# Mutating a minibinder against an SDR family oxidoreductase

The target is an SDR family oxidoreductase: MTKAAINSLTRTIAIDFAPQIRCNAICPGFVRIANSEGDRTPDEVEKWIANIAKTYPLKRICSVEEIANVSLFLASDDSSYINGECIIVDGGRFVFDTHEF

The starting minibinder is: SSDDEEFLFMNIVPFELGPGTSEKEAEKLKKAVRKQFEKGLSKLSKKEREKYSVSIEMHESEDPDDDNATYEMYIIIRKKR

Modelled complex:
């Protein structure tokens, strides 16, 4: 499913099932798997991550903990008036790609 | 009306994993996310923590022309009252 389709679904659920259900989406950048190495060597993984990280303003990719923390916030009463939002959690990569003078 | 209110909250998280990522590695990600949710919930009292139920579903999307696996992670959180 594309990001646009996910955003549309999120808004539809948020509207159609209110007020009992809030629905929001998190649109992350590339996420690091903290405890997984798979069949790759550590050097292969780090080189690949370093290449991806260069494309991010924060010069690193997102962690699982960072995504989980945003998800917990969206599930908590601290975000009770946030509904139907598609929250970009990409360290500014989307804005960086579209930045113009 | 019912005194038991249920908040269903869905996080839809599209993300990419690197080339050669196995289903086993995707399952490790799911477990890591669940562990972080449990860690966050542990900051609450036991009574409050017991109001929450967290369900995580993973859906894989493969493009034959792309070596990267794309996943959609659905995090469903239910809260009593």
């Amino acid at each position: 499913m594309t990001k646009a389709a996910i955003n549309s679904l999120t808004r539809t659920i948020a509207i159609d099932f209110a007020p009992q259900i809030r629905c929001n989406a998190i649109c992350p950048g590339f996420v690091r798997i903290a405890n997984s190495e798979g069949d790759r060597t550590p050097d292969e993984v780090e080189k690949w991550i370093a290449n991806i990280a260069k494309t991010y303003p924060l010069k690193r990719i997102c962690s699982v903990e960072e995504i989980a923390n945003v998800s917990l916030f969206l599930a908590s009463d601290d975000s009770s008036y946030i509904n139907g939002e598609c929250i970009i959690v990409d360290g500014g990569r989307f804005v960086f790609d579209t930045h113009e003078f | 009306s019912s005194d038991d209110e249920e908040f269903l909250f869905m996080n839809i998280v599209p993300f990419e994993l690197g080339p050669g990522t196995s289903e086993k590695e995707a399952e490790k990600l799911k477990k890591a996310v669940r562990k972080q949710f449990e860690k966050g919930l542990s900051k609450l009292s036991k009574k409050e923590r017991e109001k929450y139920s967290v369900s995580i579903e993973m859906h894989e999307s493969e493009d034959p022309d792309d070596d990267n696996a794309t996943y959609e992670m659905y995090i469903i959180i239910r809260k009593k009252r």

All structures and changes in binding described here come from computation, not measurement.

## The first helix and the interface margins

The first variant, F37Q, replaces a phenylalanine in the binder's first helix that rests against target Ala68, Ser71 and Leu72. The mutation is predicted to weaken binding, so the starting design stays. No reliable bound arrangement emerges for Gln37, but a polar amide probably suits this largely nonpolar patch poorly.

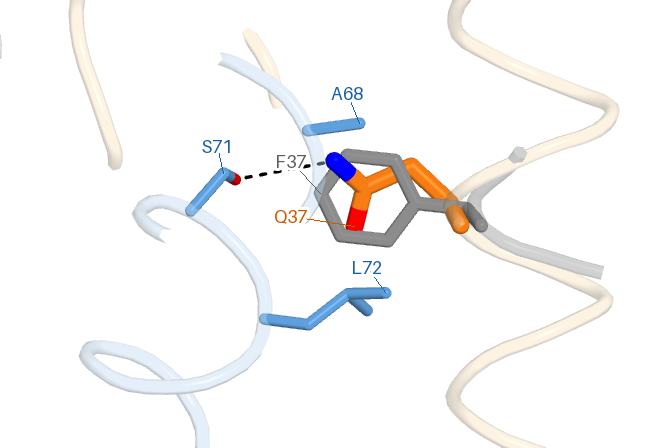
F37Q beside target Ala68, Ser71 and Leu72, with the old side chain gray, the new one orange and target residues blue. Only one of the repeated predictions is pictured each time, with dashes for its possible hydrogen bonds; a bond that most other predictions lack is treated as absent in the text.

N68V alters a binder loop residue with no consistent target contact. Predicted affinity is essentially unchanged, and the mutation is set aside. Val68 also finds no lasting partner, which may explain the indifference.

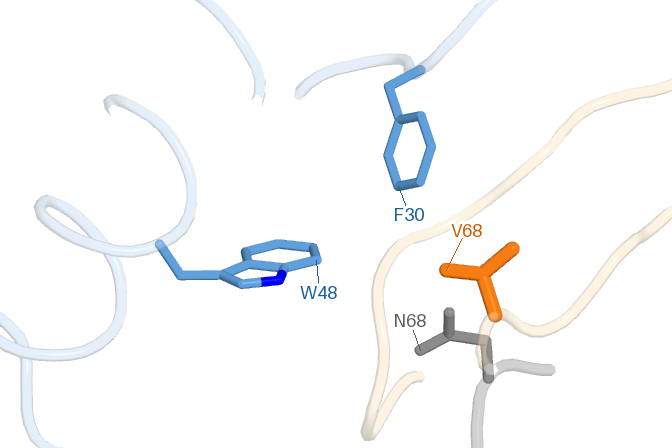
N68V with target Phe30 and Trp48.

In the binder's first strand, L17Y replaces a leucine lying against target Ile33. The change is predicted to be tolerated, without benefit, and is not kept. The binder shifts, and Tyr17 only grazes target Phe30 and Trp48. Contacts gained and lost along the strand may roughly cancel.

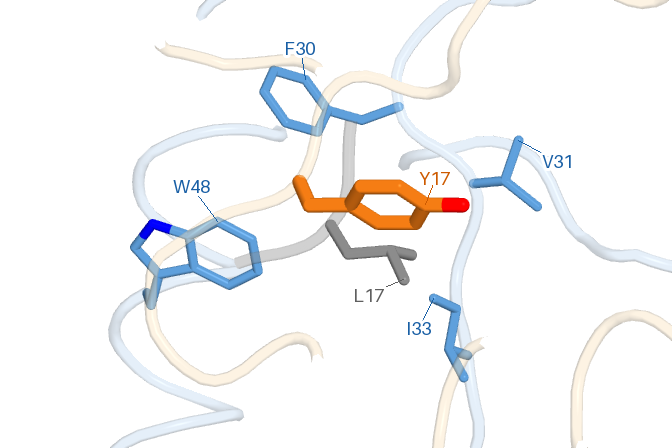
L17Y among target Phe30, Val31, Ile33 and Trp48.

E6S shortens a glutamate early in that strand, where it brushes target Gln20. It is expected neither to help nor to hurt, and Glu6 stays. In a shifted complex, Ser6 skims target Gln20 and Ile21, suggesting that neither side chain contributes much.

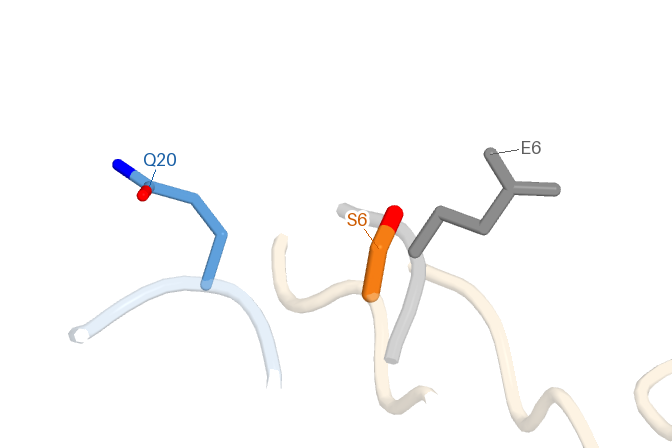
E6S near target Gln20.

E25Q neutralizes a first-helix glutamate that touches target Ser36 and hydrogen-bonds to the backbone of target Gly38. Predicted binding holds level, leaving the starting design in place. Gln25 leans on target Glu37 instead, so the charge seems dispensable.

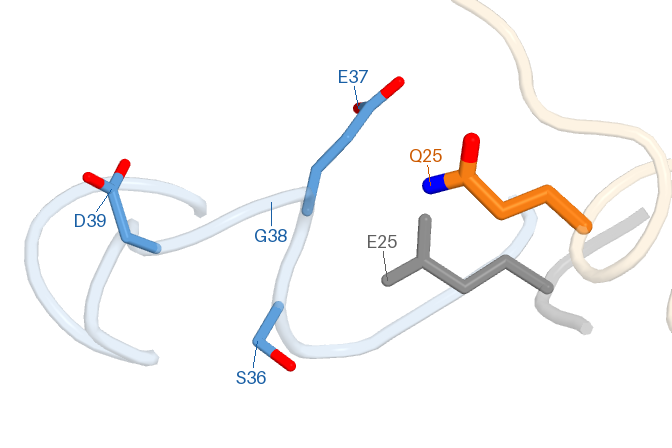
E25Q alongside target Ser36, Glu37, Gly38 and Asp39.

## The first strand and its surroundings

G18M adds a side chain in the loop after the binder's first strand, where glycine hardly reaches target Phe30 and Trp48. Predicted affinity increases, making this the best design so far. Met18 settles against target Arg40, Val45 and Trp48, probably covering nonpolar surface that glycine leaves open. Nearby, binder Glu16 gains a backbone hydrogen bond with target Val31.

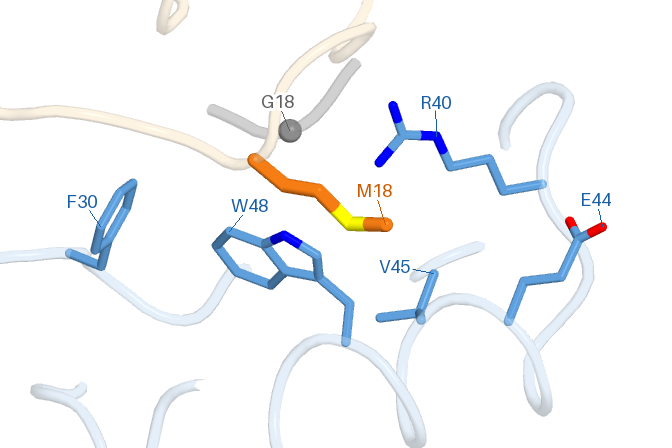
G18M with target Phe30, Arg40, Glu44, Val45 and Trp48.

With Met18 in place, V33A trims a first-helix valine in slight contact with target Val64 and Ala68. This is expected to hurt, and Val33 is retained. The binder repositions, bringing Ala33 against target Ile33, while binder Leu8 loses its backbone hydrogen bond to target Gln20. Valine may help seat the helix and strand despite its modest direct contact.

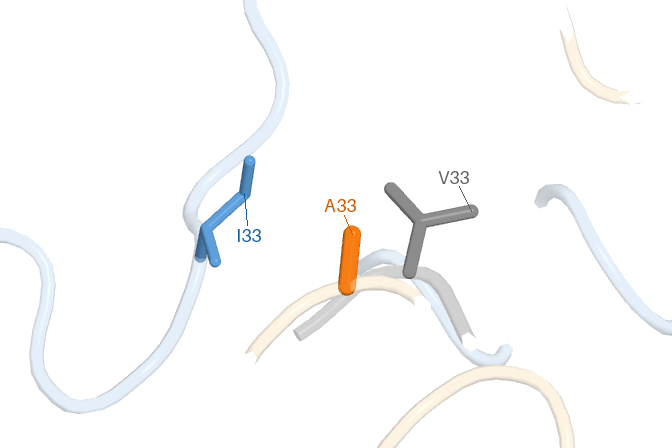
V33A near target Ile33, with the old binder superimposed on the new pose.

M10I changes a first-strand methionine that touches target Cys23 and forms backbone hydrogen bonds with target Arg22 and Asn24. The result is a large predicted gain, and Ile10 joins Met18 in the best design so far. Isoleucine preserves those interactions and also reaches target Ile21. Side chains branched at the beta carbon favor strand geometry, so it may steady the backbone pairing while improving the fit.

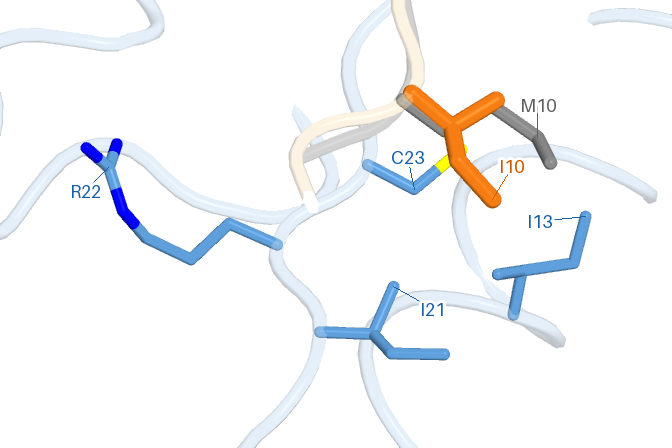
M10I beside target Ile13, Ile21, Arg22 and Cys23.

M18E puts a negative charge where the binder's loop methionine meets target Arg40, Val45 and Trp48. Predicted affinity decreases sharply, so Met18 stays. Glu18 forms a salt bridge with target Arg40 but gives up the valine and tryptophan. An ion pair apparently cannot repay the loss of that nonpolar contact.

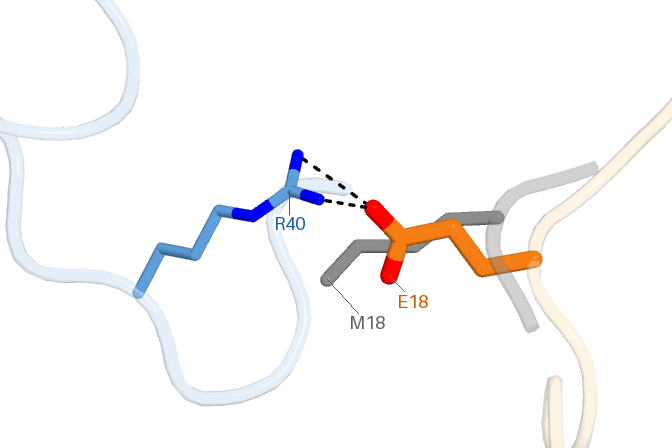
M18E and target Arg40, with the old binder superimposed on the new pose.

L8K replaces a first-strand leucine that sits against target Ile21 and pairs through its backbone with target Gln20 and Arg22. It is predicted to be very damaging and is dropped. Of those interactions, Lys8 keeps only the backbone bond to Arg22. Leucine's hydrophobic contact likely helps hold this end of the strand down.

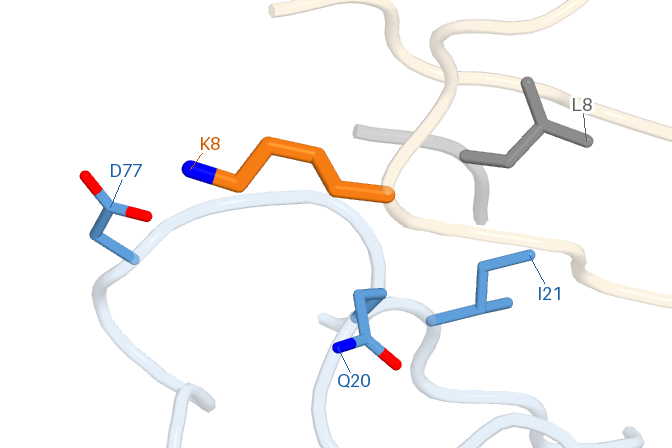
L8K with target Gln20, Ile21 and Asp77.

Farther along the strand, N11S shortens an asparagine that nestles among target Ile26, Ser71 and Leu74, hydrogen-bonding to both the backbone and side chain of Ser71. A large predicted loss follows, and Asn11 remains. Ser11 makes only glancing contact with target Asn24 and Ile26. Although still polar, serine seems too short to fill the space or reach the same partners.

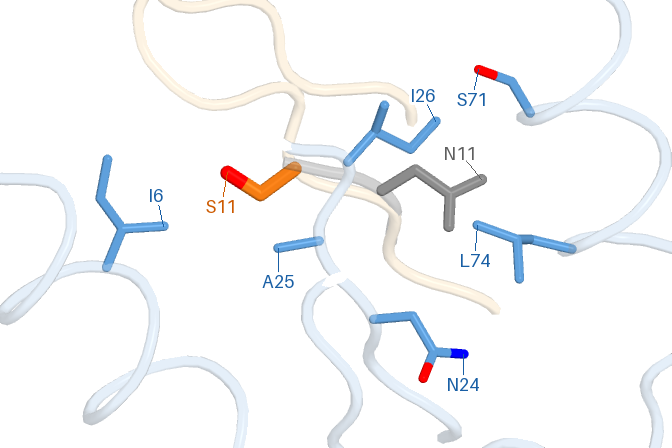
N11S among target Asn24, Ile26, Ser71 and Leu74.

## The patch around target Ala68 and Leu72

F37L revisits the binder's first-helix phenylalanine, which now touches target Ser71 and Leu72. The mutation is predicted to strengthen binding and is carried forward with Ile10 and Met18. Leu37 fits against target Ala68 and Leu72; a smaller side chain that remains hydrophobic may match this patch better than either the ring or polar glutamine. The gain comes even though binder Asn11 loses its bond to the backbone of target Ser71, and binder Lys79 its salt bridge with target Asp77.

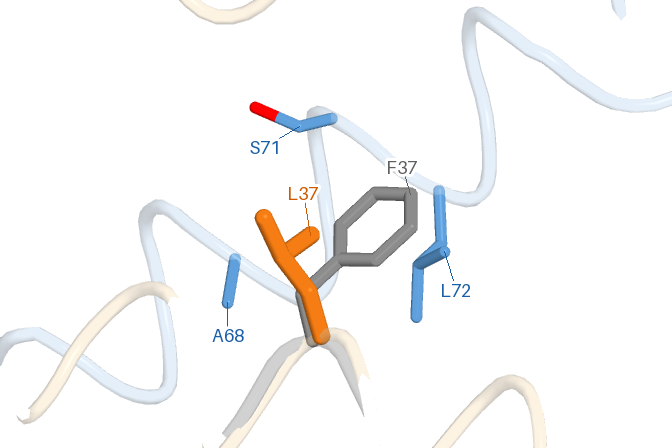
F37L facing target Ala68, Ser71 and Leu72.

L37I swaps that leucine, in contact with target Ala68 and Leu72, for its isomer. Predicted affinity scarcely moves, and Leu37 is kept. Ile37 meets the same residues, suggesting that size and nonpolar character matter more here than the branch point.

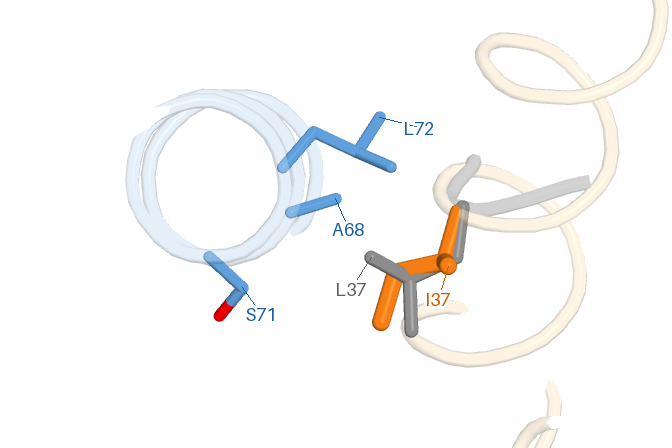
L37I facing target Ala68, Ser71 and Leu72.

## The strand's ends and the helix rim

D3P changes an aspartate in the binder's N-terminal loop that has no stable contact with the target. It is predicted to be neutral and is not adopted. Pro3 is equally unengaged, so the position is probably too remote to matter.

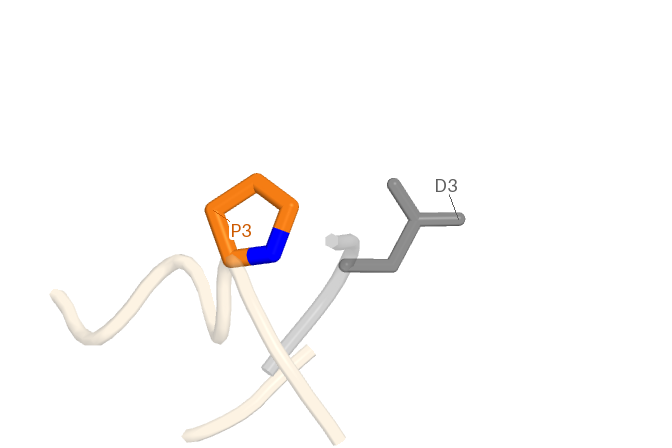
D3P, with the old binder superimposed on the new pose and no target residue near enough to draw.

F15Y adds a hydroxyl to a first-strand ring that lies against target Pro28 and Val31. This is expected to hurt badly, and Phe15 stays. Tyr15 holds no consistent target contact, and neighboring binder Glu16 loses its backbone bonds to target Gly29 and Val31. The site may lack room or a partner for the hydroxyl, so that this stretch of strand peels away.

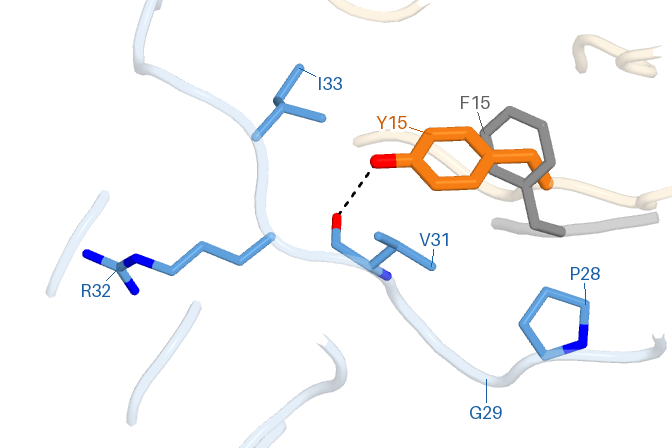
F15Y with target Pro28, Gly29, Val31, Arg32 and Ile33.

On the binder's first helix, Q36H replaces a glutamine that contacts target Glu65 and Ala68 and hydrogen-bonds to target Asn69. There is no clear predicted gain or loss, so Gln36 remains. His36 rests on target Val64 and Glu65 without that hydrogen bond, which therefore appears replaceable.

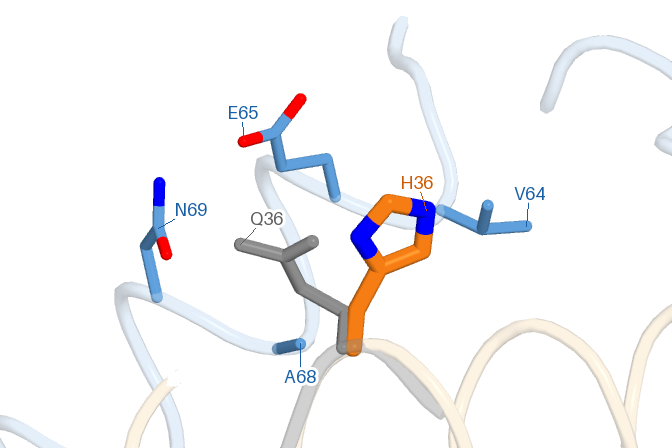
Q36H beside target Val64, Glu65, Ala68 and Asn69.

E6D shortens the first-strand glutamate that lightly touches target Gln20, preserving its charge. The mutation is predicted to be tolerated but offers no advantage and is left out. Asp6 has the same faint contact, consistent with the minor role suggested by serine at this position.

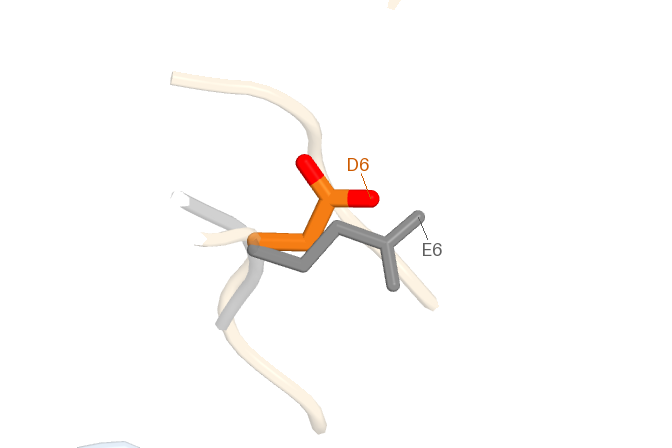
E6D, with no target residue near enough to draw.

## The interface as a whole

The best design overall is M10I+G18M+F37L. It is predicted to bind far more strongly than the starting design, and its interface is modelled with confidence.

Its sequence is: SSDDEEFLFINIVPFELMPGTSEKEAEKLKKAVRKQLEKGLSKLSKKEREKYSVSIEMHESEDPDDDNATYEMYIIIRKKR

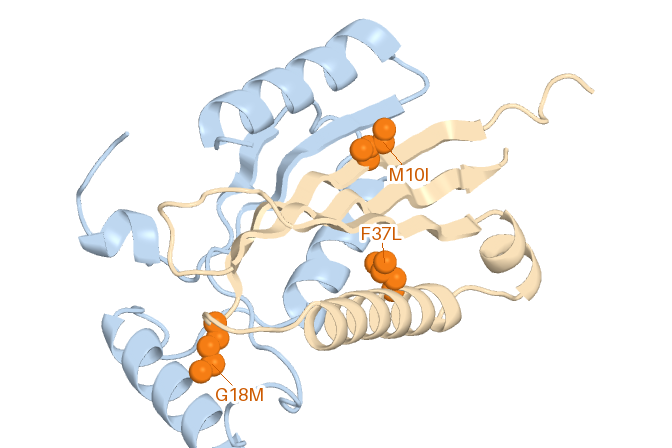
The final complex, with the target pale blue, the binder pale orange and the side chains changed by M10I+G18M+F37L as orange spheres.

The predictions favor a binder strand that pairs its backbone with the target between Gln20 and Val31, supported by well-fitting side chains. On the binder, these are leucine at position 8 and isoleucine at 10 against target Ile21, asparagine at 11 near target Ser71, and phenylalanine at 15 against target Pro28 and Val31. Beyond the strand, they favor a long nonpolar side chain at binder position 18 to reach target Val45 and Trp48. In the binder's helix, they favor valine over alanine at 33, and leucine or isoleucine at 37 against target Ala68 and Leu72.

The changes tried at binder positions 3, 6, 17, 25, 36 and 68 make little predicted difference. What the predictions disfavor is charge at 8 or 18, a polar amide at 37, an added hydroxyl at 15, and smaller side chains at 11 or 33.